# Side-chain edits in an antibody Fv against a Rap1a/Tai family immunity protein

The site on this Rap1a/Tai family immunity protein from Sinorhizobium posed a problem of mixed chemistry. Its largely helical surface set acidic, basic and amide groups among nonpolar side chains, so a binder had to cover hydrophobic patches while leaving the neighbouring polar groups with partners or with access to water.

Target sequence: MADIRIAMWKTRFTLATTLVLTLGLTEAHAIDGKLLFDWCRSNDPELLTYVSGVVDTLLEDLGGDVNIHACIPGGTTRFDIMSQTCAWLEESPDARHVRSGARVVIGALQNSYPCP

Starting Fv: VH: QVQLVESGGGVVQPGGSLRLSCAASGFTFGDSVMHWVRQVPGKGLEWVAIIWIRLGVEYYADSVQGRFTISRDNSKKTLFLRMNSLRAEDTAVYYCAKADFRDPHKQYWGQGTLVTVSS VL: DIQMTQSPSTLSASVGDRVTITCRASQGVYNHLAWYQQKPGKAPKLLIYKASNLQSGVPSRFSGSGSGTEFTLTITSLQPEDFATYYCQQYYDGRTFGQGTKVEIK

Backbone model:
Amino acid sequence: MADIRIAMWKTRFTLATTLVLTLGLTEAHAIDGKLLFDWCRSNDPELLTYVSGVVDTLLEDLGGDVNIHACIPGGTTRFDIMSQTCAWLEESPDARHVRSGARVVIGALQNSYPCP
Amino acid sequence: QVQLVESGGGVVQPGGSLRLSCAASGFTFGDSVMHWVRQVPGKGLEWVAIIWIRLGVEYYADSVQGRFTISRDNSKKTLFLRMNSLRAEDTAVYYCAKADFRDPHKQYWGQGTLVTVSS
Amino acid sequence: DIQMTQSPSTLSASVGDRVTITCRASQGVYNHLAWYQQKPGKAPKLLIYKASNLQSGVPSRFSGSGSGTEFTLTITSLQPEDFATYYCQQYYDGRTFGQGTKVEIK
Repeated sequence: MADIRIAMWKTRFTLATTLVLTLGLTEAHAIDGKLLFDWCRSNDPELLTYVSGVVDTLLEDLGGDVNIHACIPGGTTRFDIMSQTCAWLEESPDARHVRSGARVVIGALQNSYPCP
Repeated sequence: QVQLVESGGGVVQPGGSLRLSCAASGFTFGDSVMHWVRQVPGKGLEWVAIIWIRLGVEYYADSVQGRFTISRDNSKKTLFLRMNSLRAEDTAVYYCAKADFRDPHKQYWGQGTLVTVSS
Repeated sequence: DIQMTQSPSTLSASVGDRVTITCRASQGVYNHLAWYQQKPGKAPKLLIYKASNLQSGVPSRFSGSGSGTEFTLTITSLQPEDFATYYCQQYYDGRTFGQGTKVEIK
């Protein structure tokens, strides 16, 4: 009885680990520059949610010494950053081919808020 | 003054590999968007690849996707193009080009390096 | 891929002539259109971006117009240094060049 439970646990854990690794190795980023641009054009509410999540993650890491090479002014809102992301995607069509939506947001921050 | 100097061109057999280099000077390398553009001798231009140097992201023309890799070494201020599974139609002069990240119409081009793929 | 077709392929002209080159896109590219000049043995040089914006240092005799699918490069008074090959490029989706227009001395 105990050995069967241990074997089932190991099998379940191994299968879950393998599935995650396989999906992670074989898939491109779920959100890319093209989807962000499509959301910009359609005024999709997912855009602000996505941009806010990226910015929140960066703020956690910026307290930990991550340098994204952008100097965001105090008082800048998530909506401001979303608007600058859309402006960058509109004016720099190459950015629509970037496979990482997070890197698109970072690129927009670098474009809009350069450090001195 | 901005300078871009390509190297690493030569003659290679079909199915072979080659790595091109572009040594950059006279600007802040990280503030650049770098490109490879090729031209078959006596013919037109074809865009090959782009990399945002600071972001470290890239994309490729369909004709080279999966065979070519654009990369850089920030400490050496050098752009690379690794070309695998070379075909006769990859024969061209390869240019590196620099655009400014925030002002992409300000462009500088190297002199080009010839790659010949022949049996 | 968005295909770019230039006309004419070759153009003979004299110094002082007005020269017009056209470029047609297989689908709309808005104003994301550039014009390049290339002389033999040299790298291309950007002349015009966003269809009509003259790059810094480019003589005012060069102008660009058009939007969507049809674009024109005009040289109002051809100079000896303008004998070259001219390429349009769309950058709306990927980057594709036209086949080029060679401007030759008559």

All structures and effects on binding were computed rather than measured. Binder residues are labelled VH or VL and numbered sequentially along each chain, not by an antibody numbering scheme.

## 1. VL H32F

VL His32, which lay against target Pro93 from CDR-L1, was replaced with phenylalanine. Predicted affinity was far lower than for the starting design. No reliable pose emerged, so the new contacts could not be assigned. Phenylalanine kept a flat ring but was larger and lacked nitrogen atoms, suggesting that a ring alone was not enough.

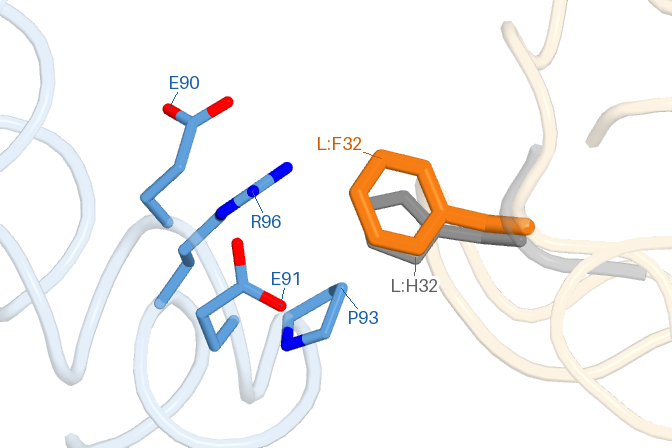
VL H32F laid onto the earlier pose near target Glu90, Glu91, Pro93 and Arg96, with the old side chain in gray, the new one in orange and target residues in blue. Only one of the repeated predictions is pictured each time, with dashes for its possible hydrogen bonds; the text follows the consensus of the predictions, so the two can differ.

## 2. VL H32S

Serine was placed at the same position, removing the VL His32 ring that met target Pro93. This design also had far lower predicted affinity, and its placement on the target was uncertain. Since neither a nonpolar ring nor a small polar group substituted, histidine's combination of shape and polarity may have mattered.

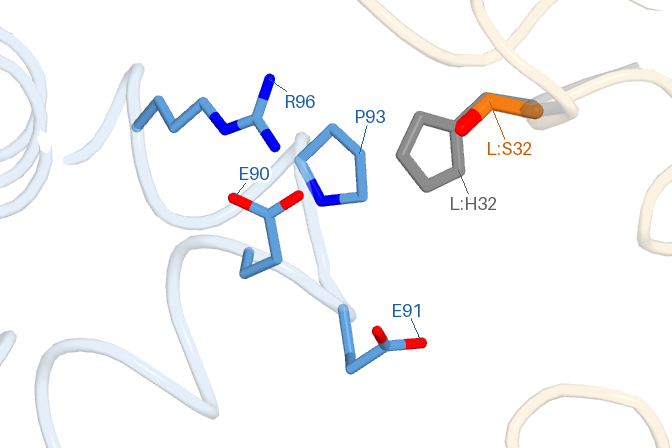
VL H32S laid onto the earlier pose, with target Glu90, Glu91, Pro93 and Arg96.

## 3. VH Q107E

VH Gln107 in CDR-H3, which had no persistent contact with the target, was changed to glutamate. The result was far lower predicted affinity, with no dependable binding geometry. Direct contacts did not explain this, although the added charge might have disturbed the loop.

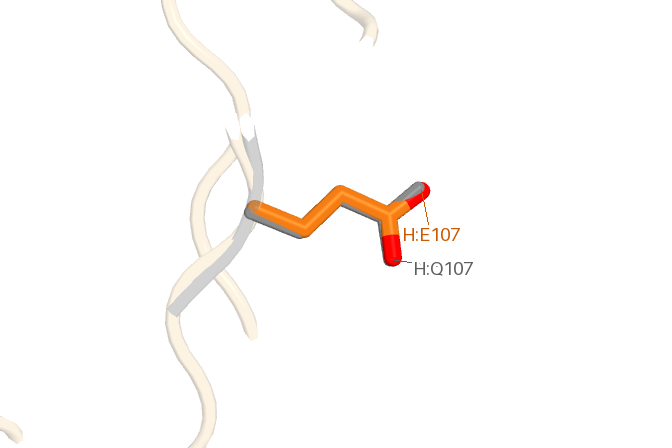
VH Q107E laid onto the earlier pose, with no target residue close enough to be drawn.

## 4. VH F101Y

This edit added a hydroxyl to VH Phe101, the CDR-H3 residue that rested on target Trp88, Gly107, Gln110 and Asn111. Predicted affinity fell far below that of the starting design, and the complex could not be modelled with confidence. The patch may have offered the hydroxyl neither room nor a hydrogen-bonding partner.

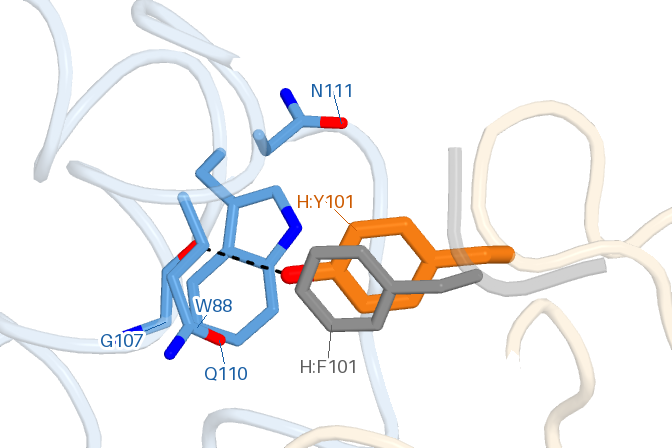
VH F101Y with target Trp88, Gly107, Gln110 and Asn111.

## 5. VH R102K

VH Arg102 in CDR-H3 lay along target Asn111 and Pro114 and was exchanged for lysine. Although the positive charge was retained, predicted affinity was far lower. No trustworthy pose was obtained. The position plausibly depended on arginine's reach or on its flat guanidinium group, which offers more surface and more hydrogen-bond donors than an amine.

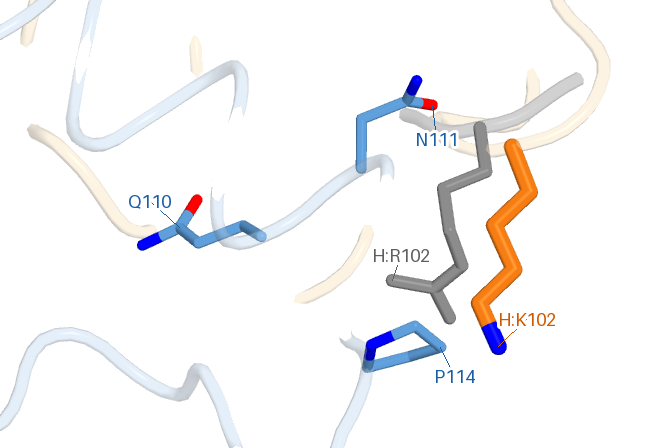
VH R102K with target Gln110, Asn111 and Pro114.

## 6. VL Y30S

Serine replaced VL Tyr30, a CDR-L1 residue without a stable target contact. Predicted affinity was higher than for the starting design, and the edit was carried forward in the best design so far. VL Ser30 did not engage the target consistently either, so its contacts left the gain unexplained. Removing a bulky ring may have helped nearby loop residues to settle.

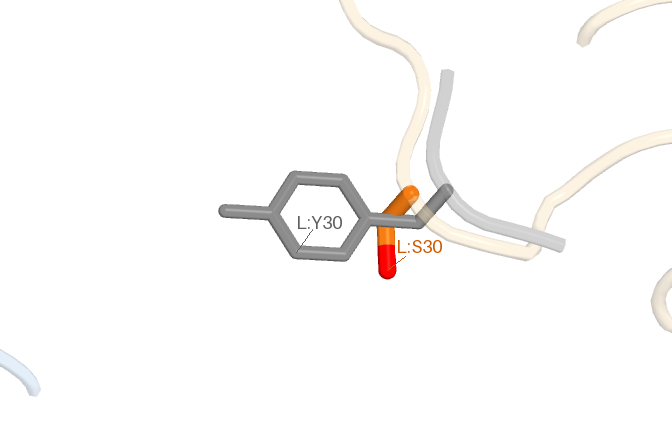
VL Y30S, with no target residue near enough to be shown.

## 7. VL Y92D

In the design carrying VL Y30S, the backbone of VL Tyr92 in CDR-L3 formed a hydrogen bond with target Arg96. Changing this tyrosine to aspartate gave higher predicted affinity, and the Fv with both edits became the best design so far. VL Asp92 formed a salt bridge with target Arg96. The gain probably came from giving that basic side chain an oppositely charged partner.

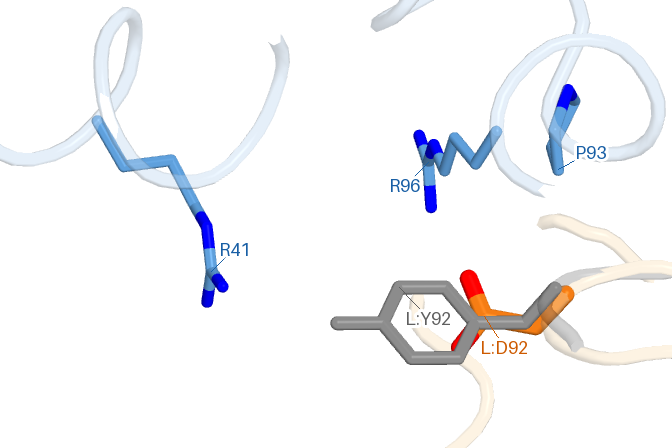
VL Y92D with target Arg41, Pro93 and Arg96.

## 8. VH V57L

VH Val57 in CDR-H2, which touched target Val98 and Arg103, was lengthened to leucine. Relative to the best design so far, predicted affinity was far lower. Leucine still reached both target residues, but nearby VH Leu55 lost its contact with target Ile106. A nonpolar branch set farther from the backbone may have nudged the loop out of its fit.

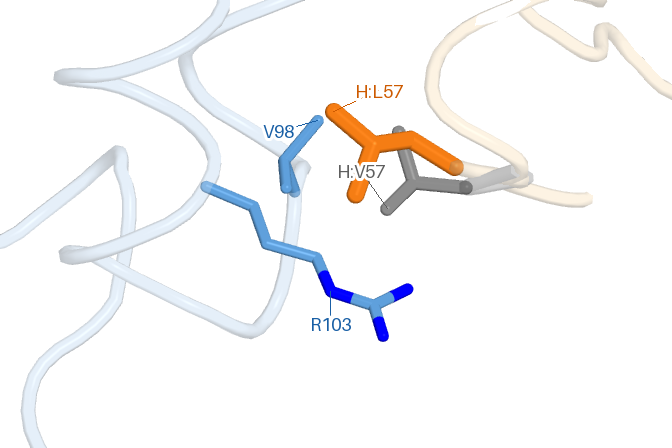
VH V57L with target Val98 and Arg103.

## 9. VH F101L

Leucine was substituted for VH Phe101, whose ring spanned target Trp88, Gly107, Gln110 and Asn111. The design had lower predicted affinity and was not retained. VH Leu101 touched only target Gln110, while VH Trp52 picked up a contact with target Trp88. Leucine preserved hydrophobic character but apparently lacked the broad face needed to cover the patch.

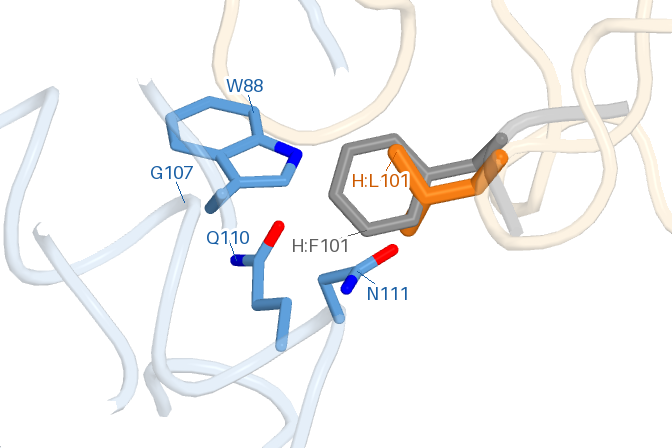
VH F101L with target Trp88, Gly107, Gln110 and Asn111.

## 10. VH W52V

VH Trp52 in CDR-H2 covered target Asp94, Ala95 and Val98 and was reduced to valine. Far lower predicted affinity followed. Valine made no lasting target contact, and the effects spread: VH Ile50, Arg54 and Leu55 lost their packing against target Asp94, His69 and Ile106, respectively. VH Leu55 now met target Trp88 and VH Tyr59 hydrogen-bonded to target Asp94, but these gains did not compensate. The indole probably both supplied contact surface and positioned the surrounding loop.

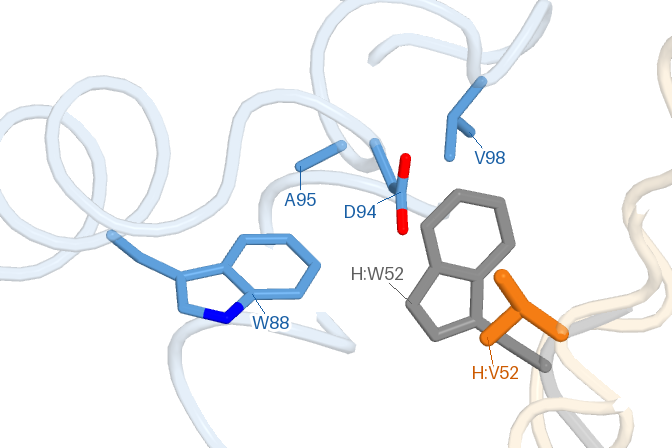
VH W52V with target Trp88, Asp94, Ala95 and Val98.

## 11. VH F101D

Aspartate took the place of VH Phe101 over target Trp88, Gly107, Gln110 and Asn111. Predicted affinity was far lower than for the best design so far. VH Asp101 held no steady contact, and adjacent VH Arg102 lost both its hydrogen bond to the backbone of target Asn111 and its contact with target Pro114. A short carboxylate is costly to remove from water, which may explain why it fared worse than leucine. Together, the tyrosine, leucine and aspartate edits pointed to a preference for a wholly nonpolar aromatic ring.

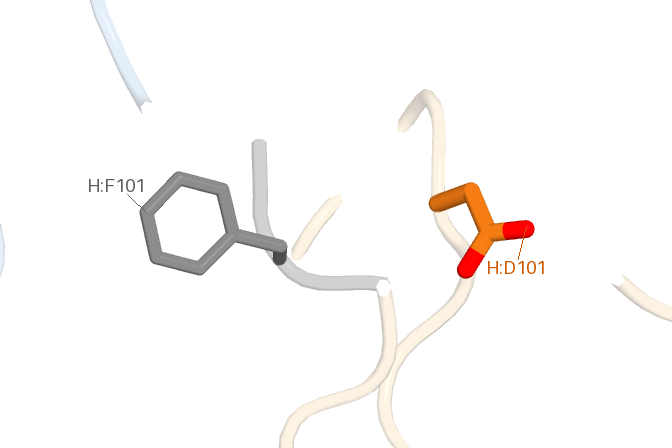
VH F101D with the old binder laid onto the new pose and no target residue close enough to be drawn.

## 12. VL R95L

VL Arg95 in CDR-L3, the salt-bridge partner of target Asp94, was changed to leucine. The edit left predicted affinity far lower and the binding mode unresolved. Target Asp94 had also been flanked by VH Ile50 and Trp52, so removing arginine may have left a partly buried carboxylate without its countercharge.

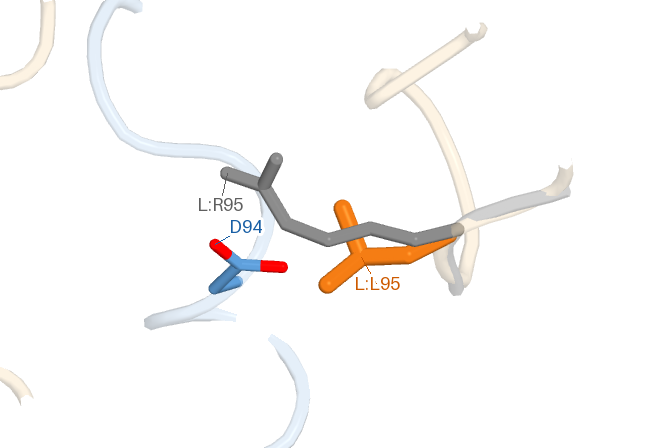
VL R95L laid onto the earlier pose, with target Asp94.

## 13. VH I50V

VH Ile50 in CDR-H2, which sat against target Asp94, was shortened by one carbon to valine. Small as the change was, predicted affinity was far lower. VH Val50 no longer made consistent contact with the target. The extra carbon of isoleucine likely filled space beside target Asp94 that valine could not reach.

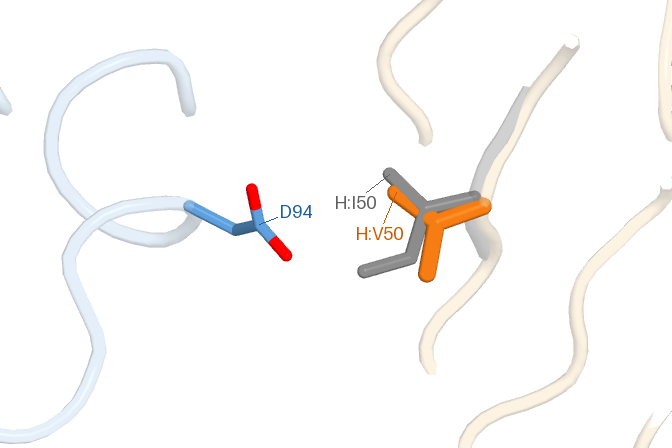
VH I50V with target Asp94.

## 14. VH V57Q

Glutamine replaced VH Val57 next to target Val98 and Arg103. Predicted affinity was essentially unchanged, and the best design so far kept valine. VH Gln57 maintained both contacts and hydrogen-bonded to the backbone of target Arg99 and Ser100. VH Glu58 also engaged target Arg99, through a salt bridge and a hydrogen bond from its own backbone. These polar interactions may only have repaid the cost of shedding water and ordering a flexible side chain. The contrast with leucine suggested that extra length was tolerable when the tip could find polar partners.

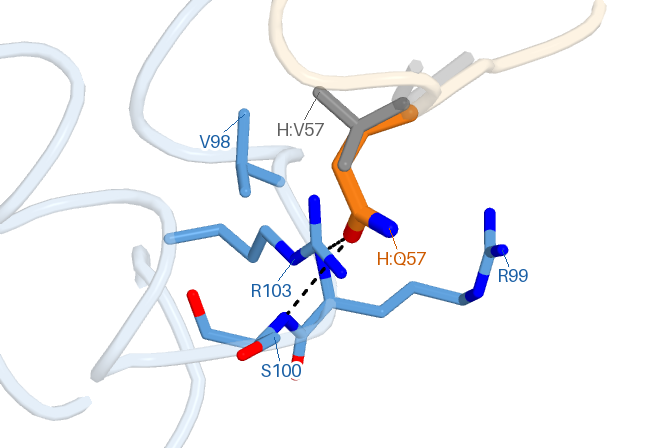
VH V57Q with target Val98, Arg99, Ser100 and Arg103.

## 15. VH L55I

VH Leu55 in CDR-H2 was changed to its isomer, isoleucine. Leucine had nestled against target Ile106 and Gly107, while its backbone hydrogen-bonded to target Arg103. The design showed far lower predicted affinity. The backbone bond survived, but both packing contacts disappeared. Moving the branch nearer the backbone probably withdrew nonpolar surface from the target helix.

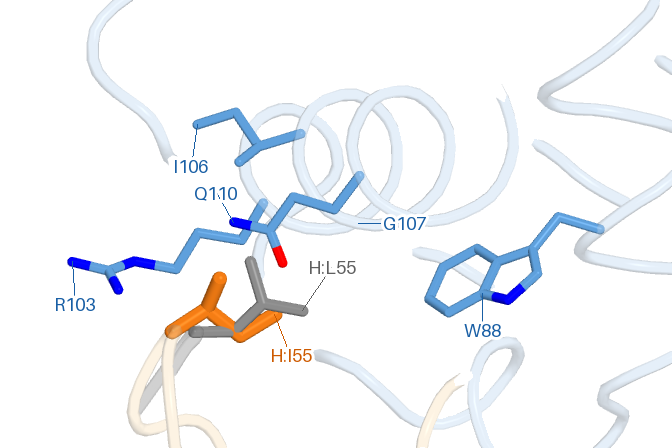
VH L55I with target Trp88, Arg103, Ile106, Gly107 and Gln110.

## 16. VL D93I

VL Asp93 in CDR-L3, which hydrogen-bonded to target His97, was replaced with isoleucine. Predicted affinity was lower, and the edit was not kept. VL Ile93 only grazed target His97. A hydrocarbon side chain could not preserve the hydrogen bond and apparently offered too little packing in exchange.

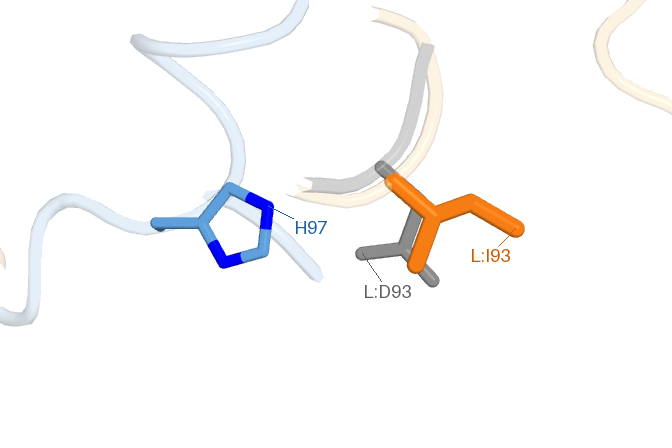
VL D93I with target His97.

## The final design

The best design overall combined VL Y30S and VL Y92D with an unchanged VH. Its predicted affinity was far higher than that of the starting Fv, and its interface was modelled with confidence.

Final Fv: VH: QVQLVESGGGVVQPGGSLRLSCAASGFTFGDSVMHWVRQVPGKGLEWVAIIWIRLGVEYYADSVQGRFTISRDNSKKTLFLRMNSLRAEDTAVYYCAKADFRDPHKQYWGQGTLVTVSS VL: DIQMTQSPSTLSASVGDRVTITCRASQGVSNHLAWYQQKPGKAPKLLIYKASNLQSGVPSRFSGSGSGTEFTLTITSLQPEDFATYYCQQYDDGRTFGQGTKVEIK

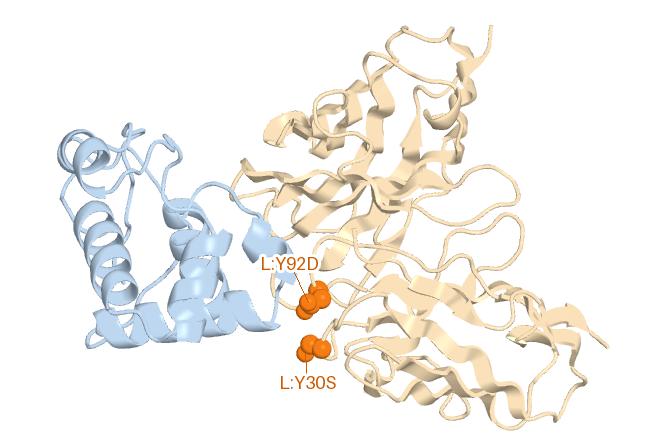
The whole final complex, with the target in pale blue, the binder in pale orange and the side chains changed by VL Y30S and VL Y92D as orange spheres.

## What the predictions favored

On VH, the predictions favored closely fitted shapes: a nonpolar aromatic ring at VH 101 against target Trp88 and Gly107, a large indole at VH 52 over target Asp94, Ala95 and Val98, leucine at VH 55 against target Ile106, and isoleucine at VH 50 beside target Asp94. Arginine was preferred to lysine at VH 102, while VH 57 accepted valine or glutamine.

On VL, they favored complementary polar groups: arginine at VL 95 for target Asp94, aspartate at VL 92 for target Arg96, and a hydrogen-bonding aspartate at VL 93 for target His97. Histidine suited VL 32 beside target Pro93, and serine was preferred to tyrosine at VL 30, outside the steady contacts.

For predicted affinity, the edits to avoid were those that shrank the VH aromatic residues, added polarity at VH 101, replaced the charged CDR-L3 partners with hydrocarbons or placed an acid at VH 107. Even conservative exchanges among valine, leucine and isoleucine in CDR-H2 were strongly disfavored, suggesting that this surface called for a particular length and branching as well as hydrophobicity.